# Redesigning a minibinder against a DUF3793 domain-containing protein

The target was a DUF3793 domain-containing protein from Eubacteriales.

Target sequence: MSDKYLVDCCSGTLAAIKCASLFSCTPECDADLNDWIAEKNAELNTRGIHLYVLKRCESCALVYVFRISQLRRTLEDPKNRDFLLRYGYPVGTGDLYLCLSHLKERMRGCSSSTFPHEIGVFLGYPLCDVTGFIDNCGKNYTVSGLWKSYTGKEEAGRTFSRLNKCHHIYWQLWVSGRRSILQLTVAG

Starting binder: RKFKSFRDFENYFIKKFGISRREFREILNRFFRNLEIWFFQGDDIEELLKEKYFKGLRRYFKKRFGIDPEEFREILGLFYEAIYEFFLFVDF

Co-folded model of the target and the binder:
């Protein structure tokens, strides 16, 4: 398993700009995946970054990479809690891993028509953009980038630009060997 | 639906492009590098094709395989369905 997925897919999360990120990978076997996840957690937990396997299929794994303090604040927000309650999330427990376990269950056996788009809250997207996407079936957005925004075009556009710039800088620093994953990871 | 298994999906593209299984896995990695983009682009291929990320994939396929835009649209649709049929549905 290569650390390139963390830089290429998760730079905004490493930089503390974004609550969380997703990537997929094609591990050789479950042992290789589990060993790499344990290694990255041991290395990055001190900086507030945690890795969680959301889905394991025959040829791939879906990995959720998140800043635990930011996720906790996200799940404690009353508007987010009210929204997630509609999908059966155990938001009242104060245990974010129970919420992640529920998200994992929501992804089990989903189809294109039943995909749990509430995952956008776990990714740090504004709630209005998540609900806007669901309510409009992905149409009638004001601006598009990493996600589709249904609110102020200028604010969402600035966020997308910031994430793109972060990705470019982080990738160049890592590819050139000037920074390690740990050096690219903001503490917090 | 179109393919009965991930292996059928793999074999189709290996044959179509005349490539190794290893090369096909690199193409998969290129397609699925950033899954957040895939999940939040709406419900049809035309919305996917508007994104910079998918325009980059189209250019890659044209350069690498001589694939025209209409054939790329079809391929993108097959990969979009594969996310849900083989990467999210399939339990091991």

Every structure and binding outcome here came from computation rather than experiment.

## Trial 1: Y to F at position 84, F to Y at position 89

These replacements gave predicted affinity on par with the starting design, which remained the current lead. Position 84 lost its packing against the target's S112 and F115. Y89 kept the contacts with C110 and S111 and added a hydrogen bond to the S112 backbone, perhaps offsetting that loss.

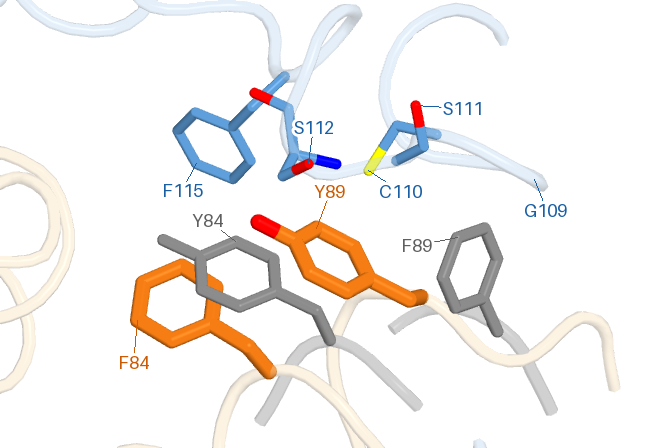
Y to F at 84 and F to Y at 89 near target C110, S111, S112 and F115, with old side chains gray, new ones orange and target residues blue. Dashes in these pictures mark polar contacts in a single prediction; a bond that most other predictions lack is treated as absent in the text.

## Trial 2: D to S at position 91

Carrying this replacement, the binder was probably no stronger or weaker than the current lead. D91, in the tail, had formed a salt bridge with target K55, whereas serine only grazed K55 and R108. That charge pair appeared dispensable.

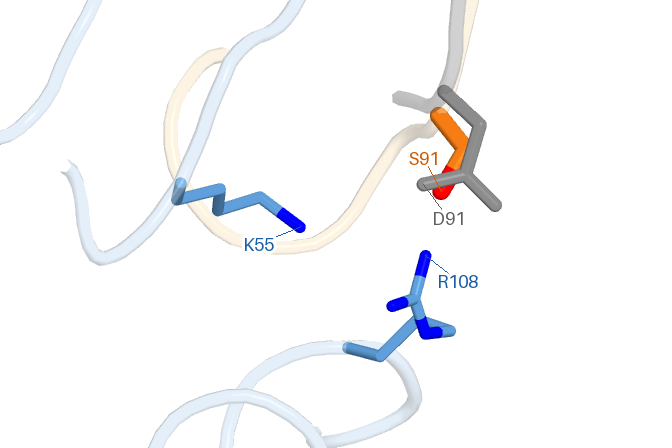
D to S at 91, beside target K55 and R108.

## Trial 3: F to S at position 39, F to Y at position 87

Versus the current lead, this pair was predicted to bind worse. In helix 3, S39 kept the backbone hydrogen bond to target H117 but no longer reached L22. In helix 6, Y87 gained a hydrogen bond to S24 and lost C57. Reduced nonpolar packing was a plausible cause, though either replacement could have been responsible.

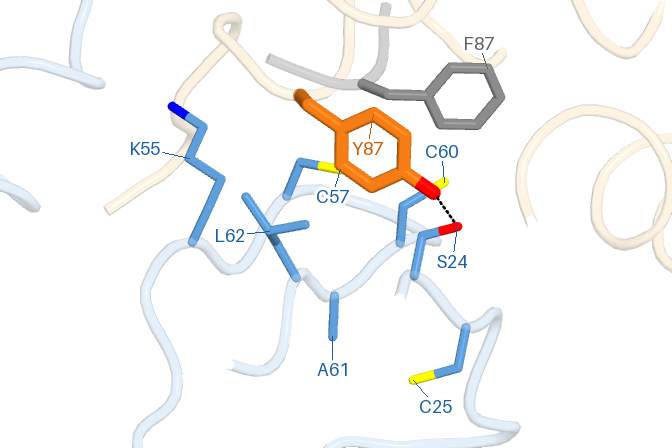
F to Y at 87, among target S24, C57, C60 and L62.

## Trial 4: F to S at position 32

The model suggested that this variant bound less strongly than the current lead. F32, in helix 2, had hydrogen-bonded to target S24 through its backbone, and serine also bonded to S24. The contacts did not explain the drop.

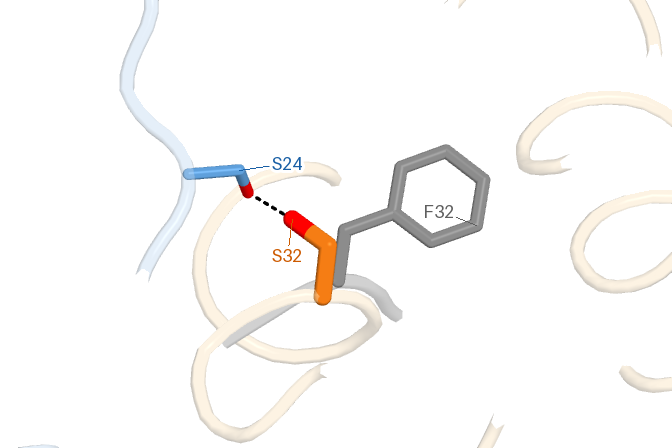
F to S at 32, next to target S24.

## Trial 5: E to Q at position 51

This replacement was expected to strengthen the complex, and the variant became the current lead. The loop residue traded a hydrogen bond to target S144 for one to the G145 backbone. Unlike glutamate, glutamine can donate a hydrogen bond, which may have suited this target loop. Nearby, binder E47 picked up S144, and binder D43 formed a salt bridge with K148.

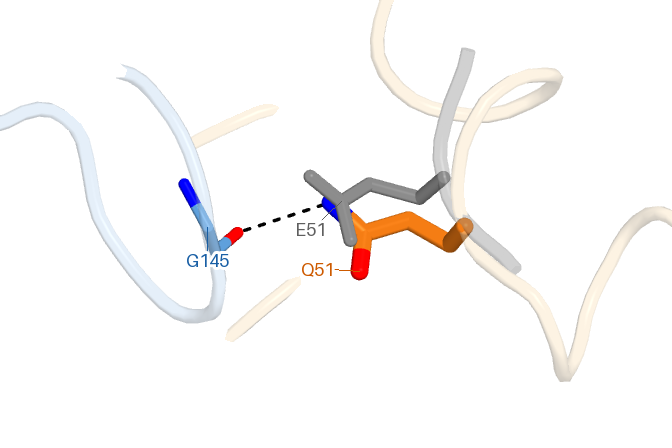
E to Q at 51 near target G145, with the old binder laid onto the new pose.

## Trial 6: I to L at position 37

In the model, this swap basically left binding as it was, and it was not kept. Isoleucine in helix 3 had packed against target L146, while leucine only brushed it. Close packing there seemed to matter little.

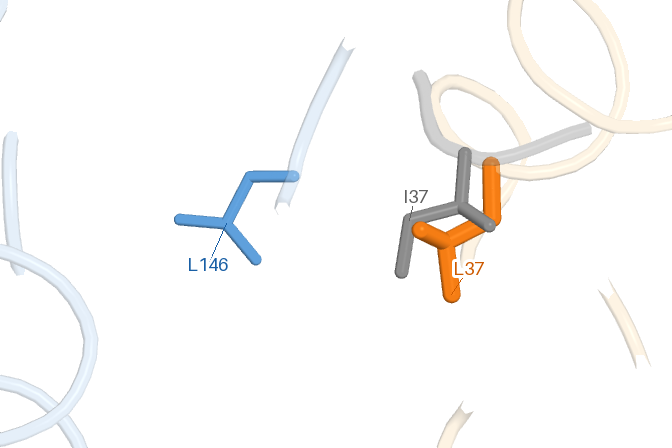
I to L at 37, beside target L146.

## Trial 7: N to D at position 29, L to P at position 35

This pair brought a gain in predicted affinity and became the current lead. D29 kept asparagine's hydrogen bond and packing with target Y5, and its negative charge added a salt bridge to K4. P35 gave up S24 but kept L62 and reached L22 and F23. Proline often fits well near the start of a helix, as it sat here in helix 3. Neither replacement was tried alone, so the credit could not be divided.

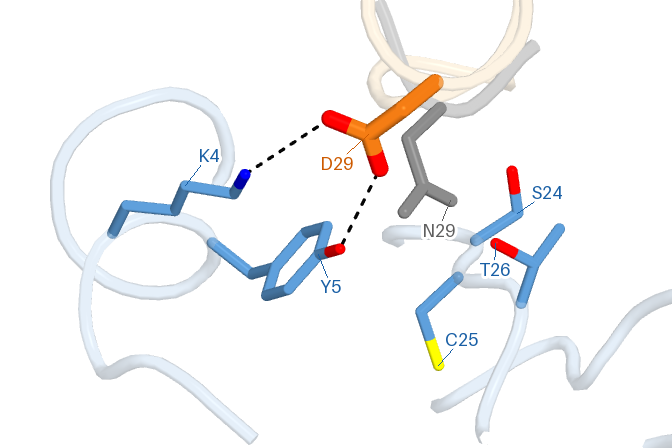
N to D at 29, with target K4, Y5 and S24.

## Trial 8: Y to F at position 84

With this replacement, the binder was probably about as strong as the current lead, which stayed in place. Tyrosine had rested against target S112, while phenylalanine made only glancing contact with F115. The hydroxyl appeared to contribute little.

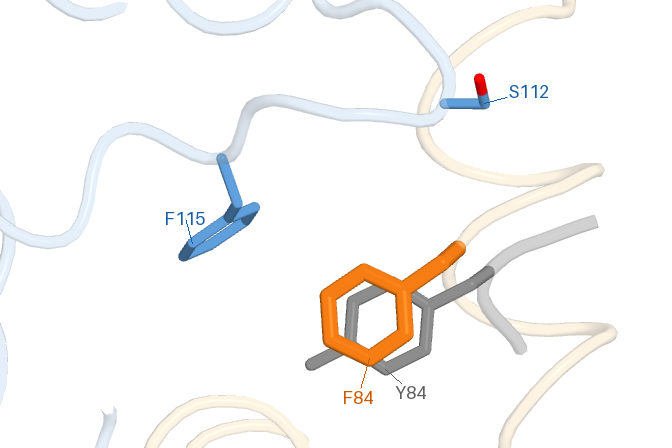
Y to F at 84, near target S112 and F115.

## Trial 9: R to E at position 33, E to L at position 36

Against the current lead, this variant was predicted to bind far worse. R33 had formed a salt bridge with target D8 and packed along K4, Y5 and C9. E36 had paired with K18, hydrogen-bonded to Y125 and the L22 backbone, and packed against L123 and L146.

Neither new residue held a steady contact, and the binder shifted on the target. Glutamate at 33 would repel D8, and leucine at 36 could make none of the polar side-chain bonds, so either might have dislodged it.

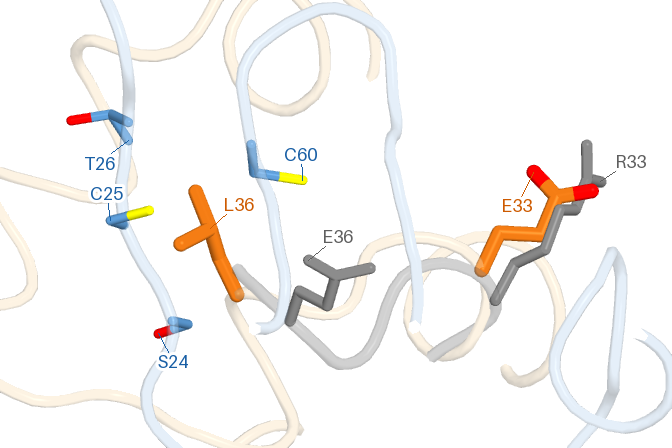
R to E at 33 and E to L at 36 with target S24, C25, T26 and C60, the old binder laid onto the new pose.

## Trial 10: I to L at position 37, I to Y at position 83

This variant appeared, by prediction, to bind more strongly than the current lead and took its place. This time leucine packed against target L146, which isoleucine had only skimmed in the preceding lead. I83 had made no lasting contact, but the longer tyrosine reached from helix 6 to hydrogen-bond with S24. Binder F32 also settled against C60. The neutral result in trial 6 hinted that Y83 mattered more, but that test used an earlier lead.

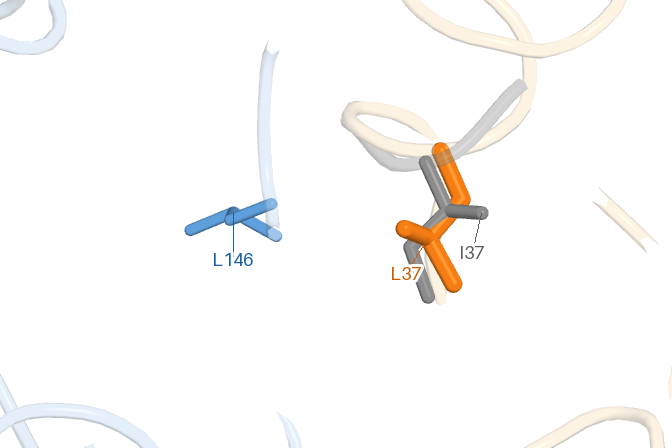
I to L at 37, shown with target L146.

## Trial 11: F to I at position 87

This replacement was expected to weaken the complex. The phenylalanine ring had lain across target K55, C57, C60, A61 and L62, whereas isoleucine made no stable contact. Being hydrophobic was apparently not enough, and the patch seemed to need the ring's reach and flat face.

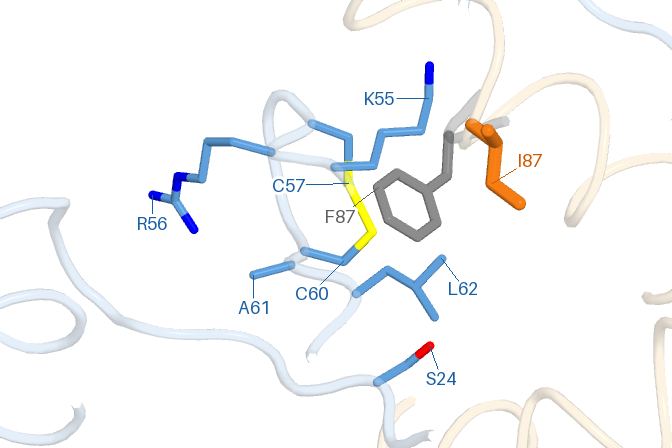
F to I at 87, facing target K55, C57, C60, A61 and L62.

## Trial 12: F to Q at position 40, Q to Y at position 41

Together, these left modelled binding essentially unchanged and were not kept. F40 had nestled among target H117, I119, G120, Y125, F133 and W147. Glutamine retained only F133 and W147 but added hydrogen bonds with K148. Y41 kept the bond to the G145 backbone and packed against S144 and K148. The new interactions may have compensated for the lost ring.

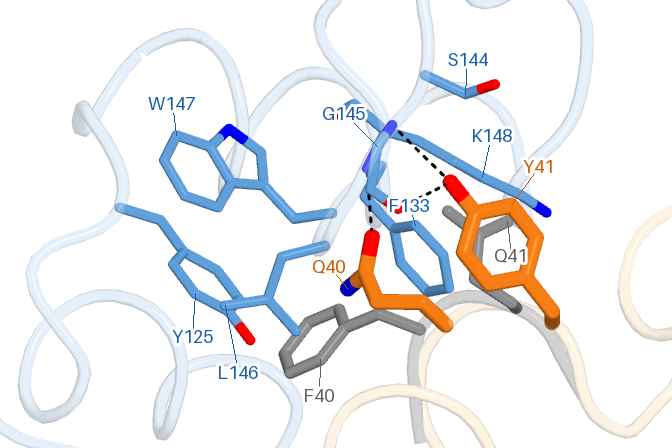
F to Q at 40 and Q to Y at 41, near target F133, G145, W147 and K148.

## Trial 13: Q to Y at position 41, F to I at position 87

The result was a loss in predicted affinity. Y41 again replaced the hydrogen bond to target S144 with packing, while I87 touched only C60. Since isoleucine alone had set back the same lead in trial 11, it was the likelier cause.

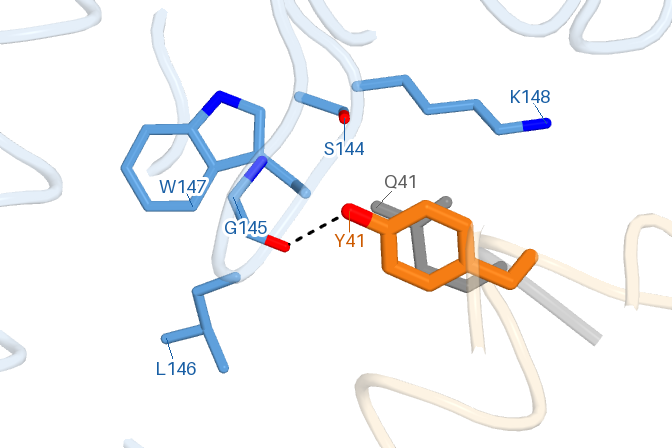
Q to Y at 41, along target S144, G145 and K148.

## Trial 14: F to I at position 32, F to N at position 89

Carrying both replacements, the binder probably matched the current lead, which was retained. I32 left target C60 for packing and a backbone hydrogen bond with S24. N89 lost the ring's contacts with C110, S111 and S112 and scarcely met K55. Neither ring seemed essential, although opposing effects could have cancelled.

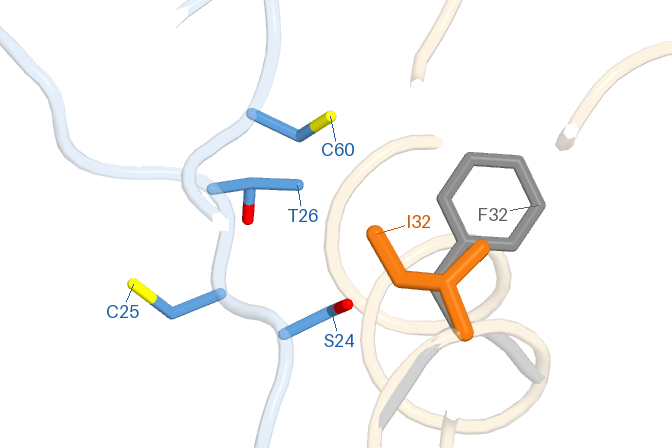
F to I at 32, near target S24 and C60.

## Trial 15: F to H at position 39

Compared with the current lead, this variant was computed to bind worse. Histidine kept the contact with target F115 and the backbone bond to H117 but lost L22 and L62. Serine had also lost L22 in trial 3, suggesting that this greasy patch preferred a large nonpolar side chain.

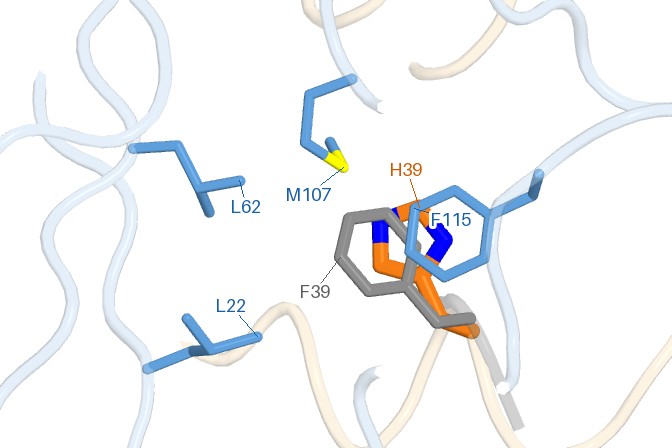
F to H at 39, among target L22, L62 and F115.

## Trial 16: Y to F at position 84, F to N at position 92

This variant seemed, in the model, to bind about as strongly as the current lead and was not adopted. Neither residue at 84 held a consistent contact. The terminal F92 had packed on target R108, while asparagine only brushed K55 and R108. The tail again looked tolerant.

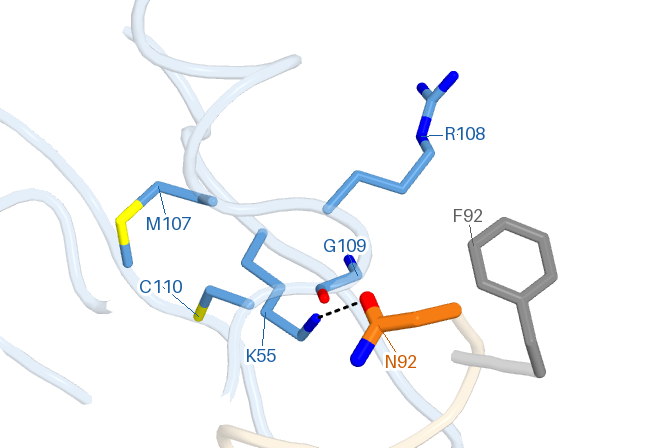
F to N at 92, near target K55 and R108.

## The final design

The best design came from trial 10. It carried N to D at position 29, L to P at 35, I to L at 37, E to Q at 51 and I to Y at 83. Its predicted binding was far better than the starting design's, and the interface was modelled with confidence.

Final binder: RKFKSFRDFENYFIKKFGISRREFREILDRFFRNPELWFFQGDDIEELLKQKYFKGLRRYFKKRFGIDPEEFREILGLFYEAYYEFFLFVDF

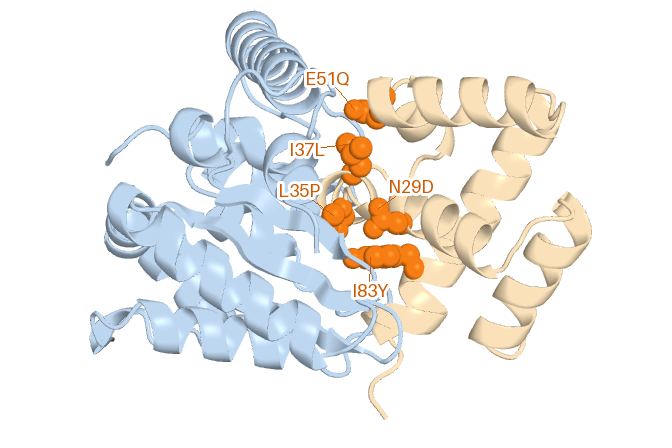
The final complex, with the target pale blue, the binder pale orange and side chains that differ from the start as orange spheres.

## What this target wants

The predictions favored phenylalanine at binder position 39, against target L22, L62 and F115, and at 87, over C57, C60, A61 and L62. They also favored keeping R33 opposite target D8 and E36 opposite K18 and Y125, although those binder residues were only tested together. Binder F40 packed broadly, yet glutamine was tolerated there alongside Y41.

Modelled gains came with glutamine at 51 near the target's G145 backbone, aspartate at 29 near K4 together with proline at 35, and tyrosine at 83 near S24 together with leucine at 37. Binder positions 84, 89, 91 and 92 accepted the replacements tried.

The predictions argued against polar residues at 39, isoleucine at 87, serine at 32 and, most strongly, reversing the charge at 33 while removing it at 36.